Scientist: The target is a DUF3872 domain-containing protein from Spirosoma, possibly a single domain of it: MRPLLLSLLVSLLMLSCNTDSLTIQTQFPFTITNEPLPTTVKVGAPATFGITITPERLTSLSQYSLRWRNQTNTPGTLYIDYSNVVENKATALKTLTPTLRFTSSVAGSNNFELIITDQNNVSQTLNVTVTTNAQ

The starting binder is an antibody Fv, with its heavy chain (HC) and light chain (LC) each numbered sequentially: VH: EVQLQQSGAELVRPGSSVKISCKGSGYTSLISVINWVKQRPGQGLEWIGQIELKYGFINYNGKFKGKATLTADKSSSTAYMQLSSLTSEDSAVYFCASFTEESISYLTFWGQGTSVTVSS VL: DIVLTQSPASLTVSLGQRATISCRASESKIRGLSIIIHWYQQKPGQPPKLLIYRTSNLQSGIPARFSGSGSRTDFTLTINPVEADDVATYYCQQRLFGRFTFGGGTKLEIK

Where does it sit?

Colleague: On a patch of strands and loops. The HC gathers around target Y79 and Y82, while the third LC binding loop reaches target E35, D81, T97 and T99. The structures and binding outcomes here are all predictions, with no experimental measurements behind them.

Scientist: How would you categorise LC S34Y: affinity-enhancing, affinity-reducing or affinity-neutral?

Colleague: Strongly affinity-enhancing, by prediction. Serine, in the first LC binding loop, only grazes target L96. Tyrosine rests against target P55, L58 and L96 and hydrogen bonds to the P55 backbone, so its ring probably covers a hydrophobic patch that serine cannot span. This mutant becomes the incumbent, the design on which further substitutions are made.

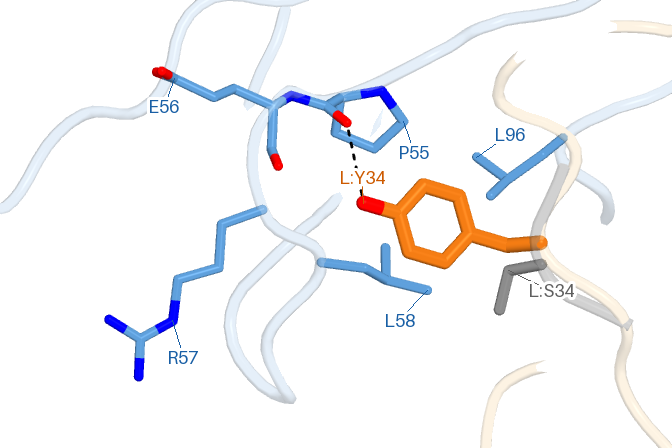
LC S34Y near target P55, L58 and L96, with the old side chain gray, the new one orange and target residues blue. The close-ups each come from a single predicted structure, whose polar contacts are dashed; the text counts only contacts that most of the models share.

Scientist: Is HC I104L an improvement or a regression over the incumbent?

Colleague: A predicted regression, so isoleucine stays. From the third HC binding loop, it contacts target D81, Y82 and K94. Leucine loses K94, and some LC contacts rearrange. As the two are equally large, the position of the branch may be what matters.

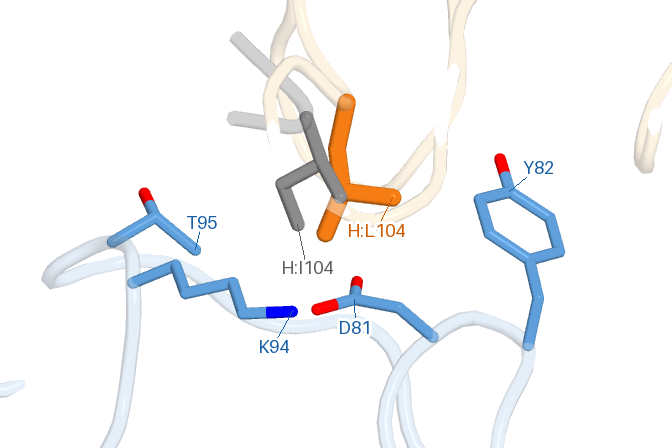
HC I104L beside target D81, Y82, K94 and T95.

Scientist: Which binds more tightly, the LC F97Y mutant or the incumbent?

Colleague: The mutant is predicted to, and it is carried forward. In the third LC loop, either ring lies against target E35, G50, I51 and T97, with a backbone hydrogen bond to T99. Tyrosine's hydroxyl adds a hydrogen bond to target T52, which plausibly outweighs the loss of one between LC R95 and target Y82.

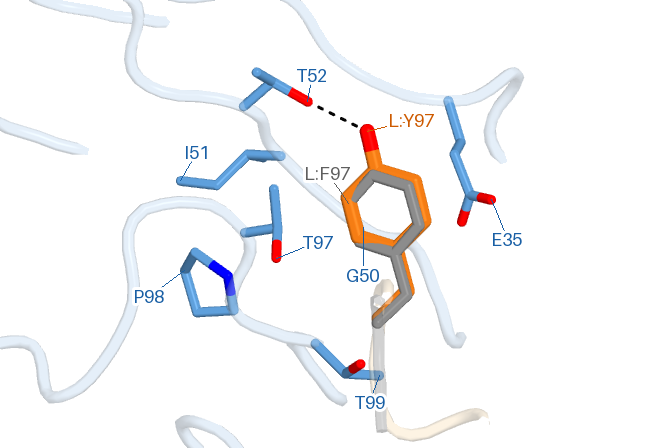
LC F97Y among target E35, G50, I51, T52 and T97.

Scientist: Can you tell me whether LC R95K improves affinity?

Colleague: No, predicted affinity drops sharply, and arginine is retained. It forms a salt bridge from the third LC loop to target D81. Lysine keeps the charge, so arginine's reach or broad guanidinium group may matter, but the mutant cannot be placed reliably enough to tell.

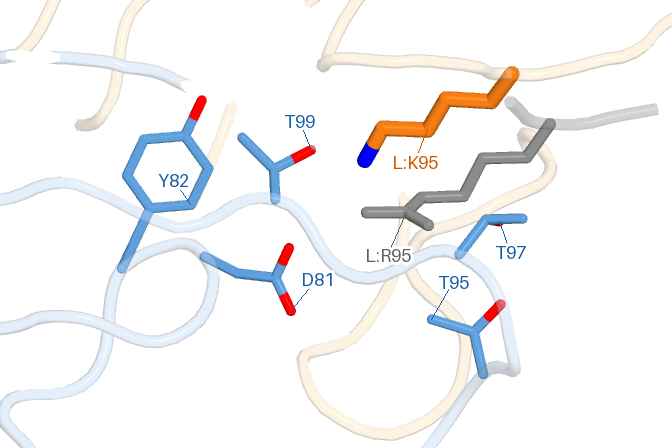
LC R95K with target D81, Y82, T95, T97 and T99.

Scientist: Would HC Q50M make a stronger or a weaker candidate?

Colleague: Much weaker, it seems from the prediction, so glutamine remains. In the second HC loop, it both touches and hydrogen bonds to target Y82. Methionine has no amide to make that bond, a possible cause, though its complex is too uncertain to read.

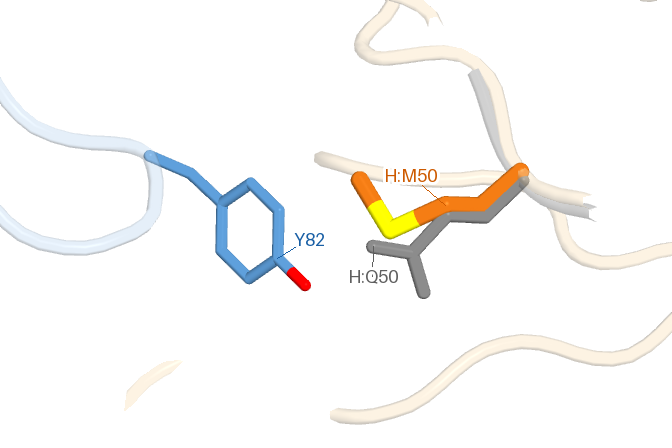
HC Q50M laid onto the earlier design's pose, beside target Y82.

Scientist: What verdict would you give LC Y97N?

Colleague: Unfavourable; modelled binding goes down, and tyrosine stays. Asparagine makes new hydrogen bonds to the backbone of target I51, T97 and P98, but gives up the packing against I51 and the bond to T52. Polar groups must shed water to pair up, so these bonds may not repay the missing ring.

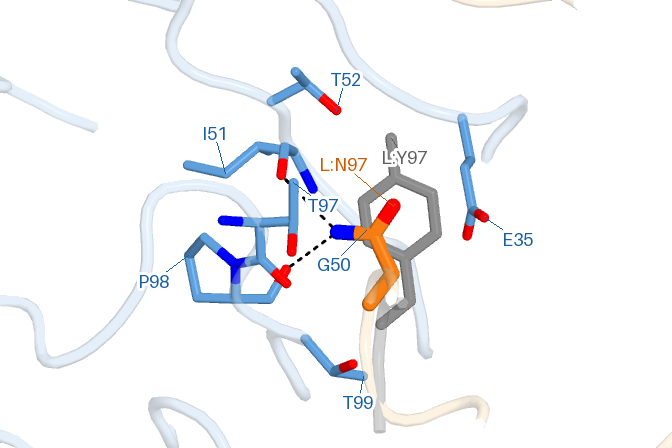
LC Y97N near target I51, T52, T97 and P98.

Scientist: Is LC Y97K affinity-enhancing, affinity-reducing or affinity-neutral?

Colleague: Affinity-reducing, as computed, and it is set aside. Lysine contacts only target T97, abandoning E35, G50, I51, T52 and T99. New contacts elsewhere, including a salt bridge from HC E102 to target K94, do not make up the difference. This surface appears to prefer a flat ring to a flexible, charged chain.

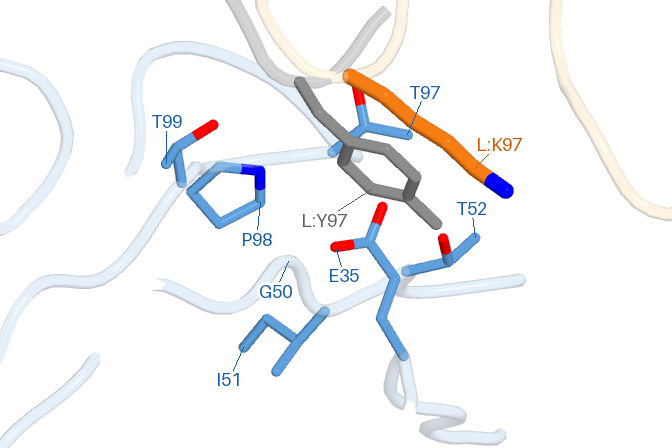
LC Y97K with target E35, G50, I51, T52 and T97.

Scientist: For binding, is HC I104W an improvement or a regression?

Colleague: A large predicted regression, so the incumbent stands. There, isoleucine now nestles against target D81, K94 and T95. Tryptophan may be too bulky for that space, although the mutant has no dependable pose to confirm it.

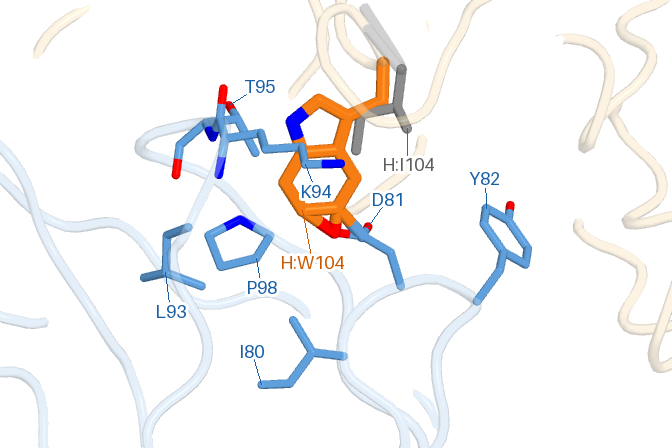
HC I104W amid target D81, Y82, L93, K94 and T95.

Scientist: Compare HC I104K with the incumbent: which binds more tightly?

Colleague: The incumbent, by a wide predicted margin, and it is kept. With lysine the placement is uncertain, so the fate of the contacts with target D81, K94 and T95 is unknown. A nearby aspartate does not ensure that a positive charge fits. Taken with leucine and tryptophan, this suggests a preference for isoleucine's compact, beta-branched shape.

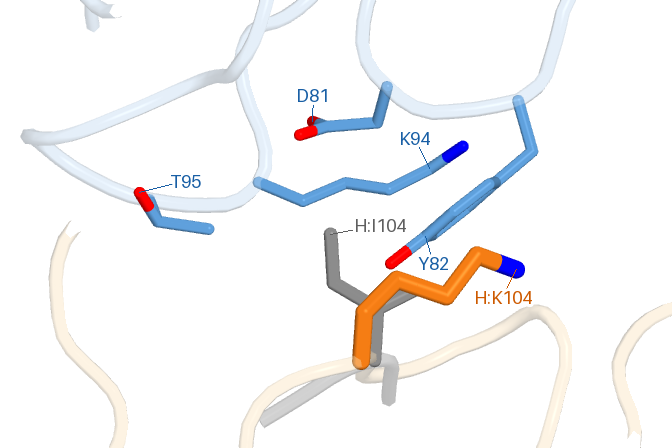
HC I104K laid onto the earlier design's pose, near target D81, Y82, K94 and T95.

Scientist: Does HC F57L improve affinity?

Colleague: No, computed affinity falls steeply, and phenylalanine stays. From the second HC loop, its ring meets target P46, Y79 and R101. With leucine the binder shifts, and the new side chain merely brushes target I115 and T125. HC I104 loses target K94 and T95, and LC Y34 loses its hydrogen bond to target P55. The ring may help anchor the whole arrangement.

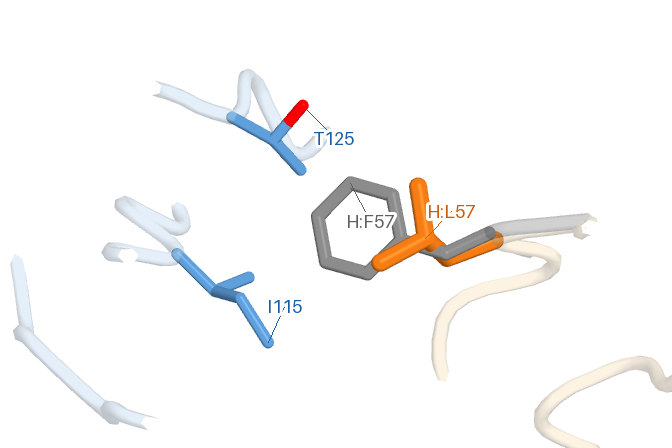
HC F57L near target I115 and T125, with the old binder laid onto the new pose.

Scientist: Would LC G98D be a stronger or a weaker candidate?

Colleague: Stronger, the prediction suggests, and it becomes the incumbent. Glycine, in the third LC loop, hardly reaches target Y82 and T99. Aspartate leans on T99, makes a backbone hydrogen bond to it and forms a salt bridge with target R101, a likely source of the gain. Meanwhile LC R95 trades its salt bridge with target D81 for packing and a hydrogen bond with Y82. LC Y97 loses its bond to target T99, and HC I104 lets go of target K94.

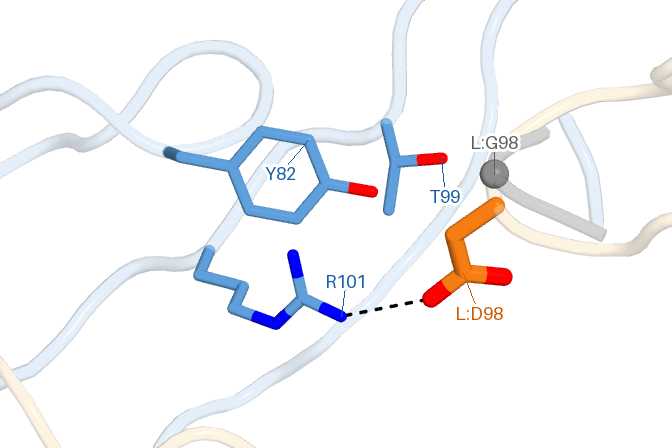
LC G98D beside target Y82, T99 and R101.

Scientist: What is your verdict on HC Y55K?

Colleague: Neutral; predicted binding is about flat, so tyrosine is kept. Either residue lies against target Y79 from the second HC loop. Lysine adds a hydrogen bond to the target Y82 backbone, and LC R95 regains its salt bridge with target D81, without clear benefit. A ring seems optional here.

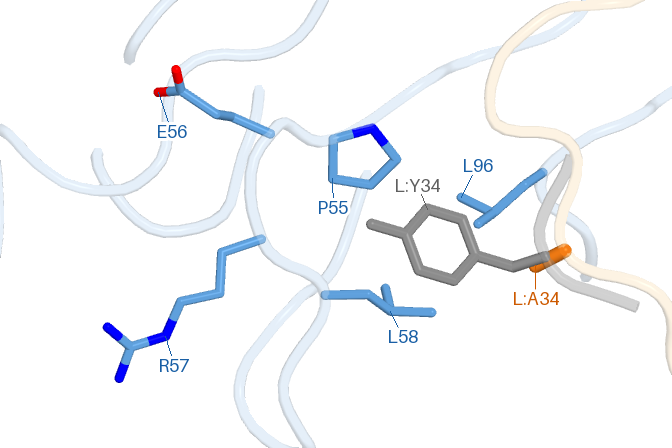
HC Y55K with target Y79, Y82 and N84.

Scientist: How would you categorise LC Y34A?

Colleague: Affinity-reducing in the prediction, so it is not adopted. Alanine only skims target L58, losing tyrosine's packing on P55, L58 and L96 and its hydrogen bond to P55. The backbone bond from LC G32 to target T54 goes too. Like serine, alanine is probably too small for the patch.

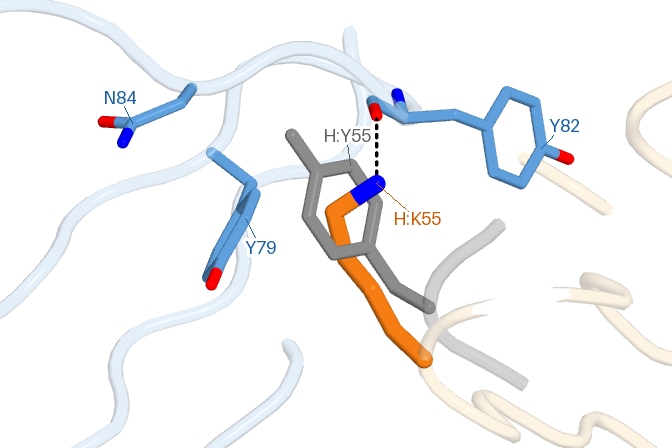
LC Y34A near target P55, L58 and L96.

Scientist: Is HC F57V an improvement or a regression?

Colleague: A predicted regression, leaving the incumbent in place. Valine holds on to target R101 but loses P46 and Y79. Gains elsewhere, including a hydrogen bond from HC N59 to target R101, fall short. Neither smaller aliphatic residue seems able to replace the ring, though size alone does not explain why leucine fares worse.

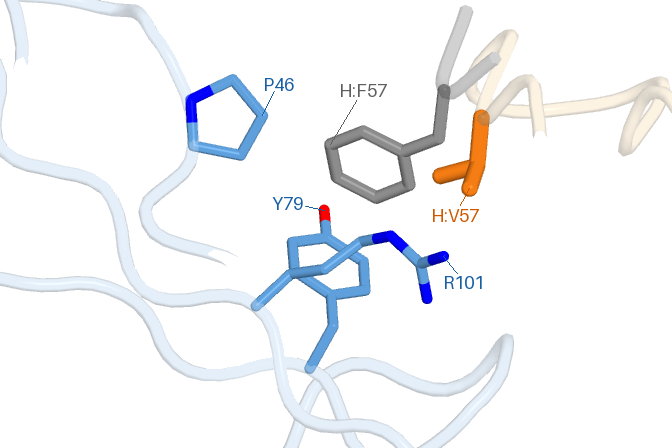
HC F57V beside target P46, Y79 and R101.

Scientist: Which binds more tightly, LC Y34H or the incumbent?

Colleague: Neither; they look about equivalent as modelled, and tyrosine stays. Histidine still covers target L58 and L96, although the P55 contacts and the bond from LC G32 to target T54 disappear. That points to ring packing, more than those hydrogen bonds, as this position's main contribution.

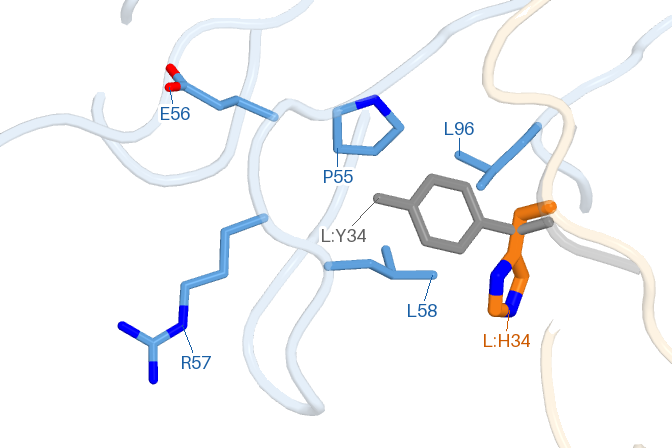
LC Y34H with target P55, L58 and L96.

Scientist: Can you say whether LC D98P improves affinity?

Colleague: No, expected affinity drops greatly, so aspartate remains. No trustworthy pose emerges to show proline's contacts. It cannot form the salt bridge to target R101, and its rigid backbone, lacking an amide hydrogen, may disturb the loop beside target T99. Glycine is uncharged too yet allows a defined interface, so lost charge is probably only part of the cause.

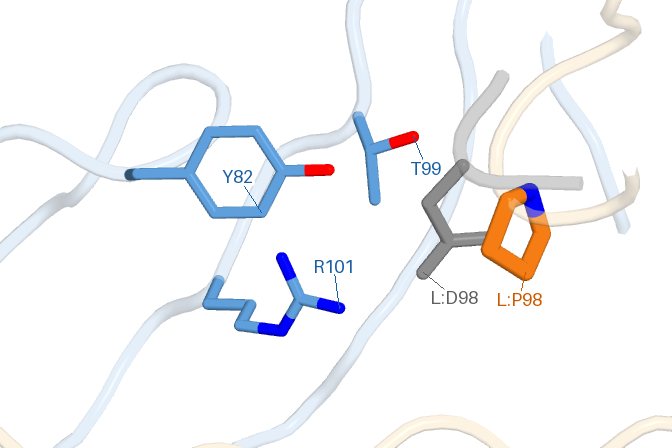
LC D98P laid onto the earlier design's pose, near target Y82, T99 and R101.

Scientist: Which design ranks highest overall?

Colleague: The one carrying LC S34Y, F97Y and G98D, predicted to bind far better than the start: VH: EVQLQQSGAELVRPGSSVKISCKGSGYTSLISVINWVKQRPGQGLEWIGQIELKYGFINYNGKFKGKATLTADKSSSTAYMQLSSLTSEDSAVYFCASFTEESISYLTFWGQGTSVTVSS VL: DIVLTQSPASLTVSLGQRATISCRASESKIRGLYIIIHWYQQKPGQPPKLLIYRTSNLQSGIPARFSGSGSRTDFTLTINPVEADDVATYYCQQRLYDRFTFGGGTKLEIK

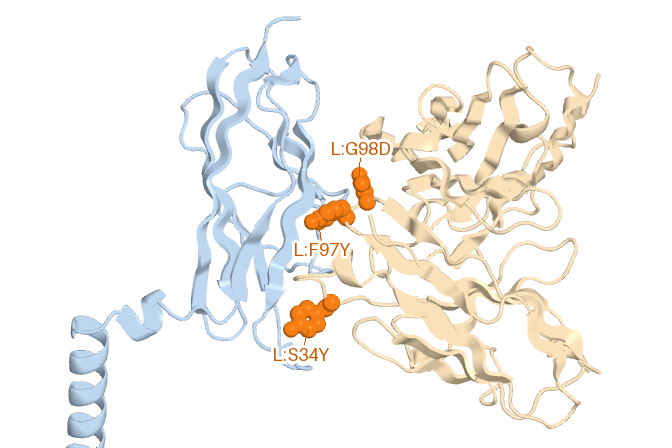
The whole final complex, with the target pale blue, the binder pale orange and the side chains that differ from the start as orange spheres.

Scientist: What does this target want from a binder?

Colleague: The predictions favor three rings: tyrosine or histidine at LC 34 over target L58 and L96, tyrosine at LC 97 with its hydroxyl reaching target T52, and phenylalanine at HC 57 across target P46, Y79 and R101. They also favor aspartate at LC 98 opposite target R101. Around target Y82, they prefer HC Q50 and LC R95 for hydrogen bonding and HC I104 for compact packing, while HC 55 accepts tyrosine or lysine. They argue against replacing those three rings with small or flexible side chains, putting bulk or positive charge at HC 104, or placing proline at LC 98. Even conservative substitutions such as HC I104L and LC R95K are predicted to cost binding.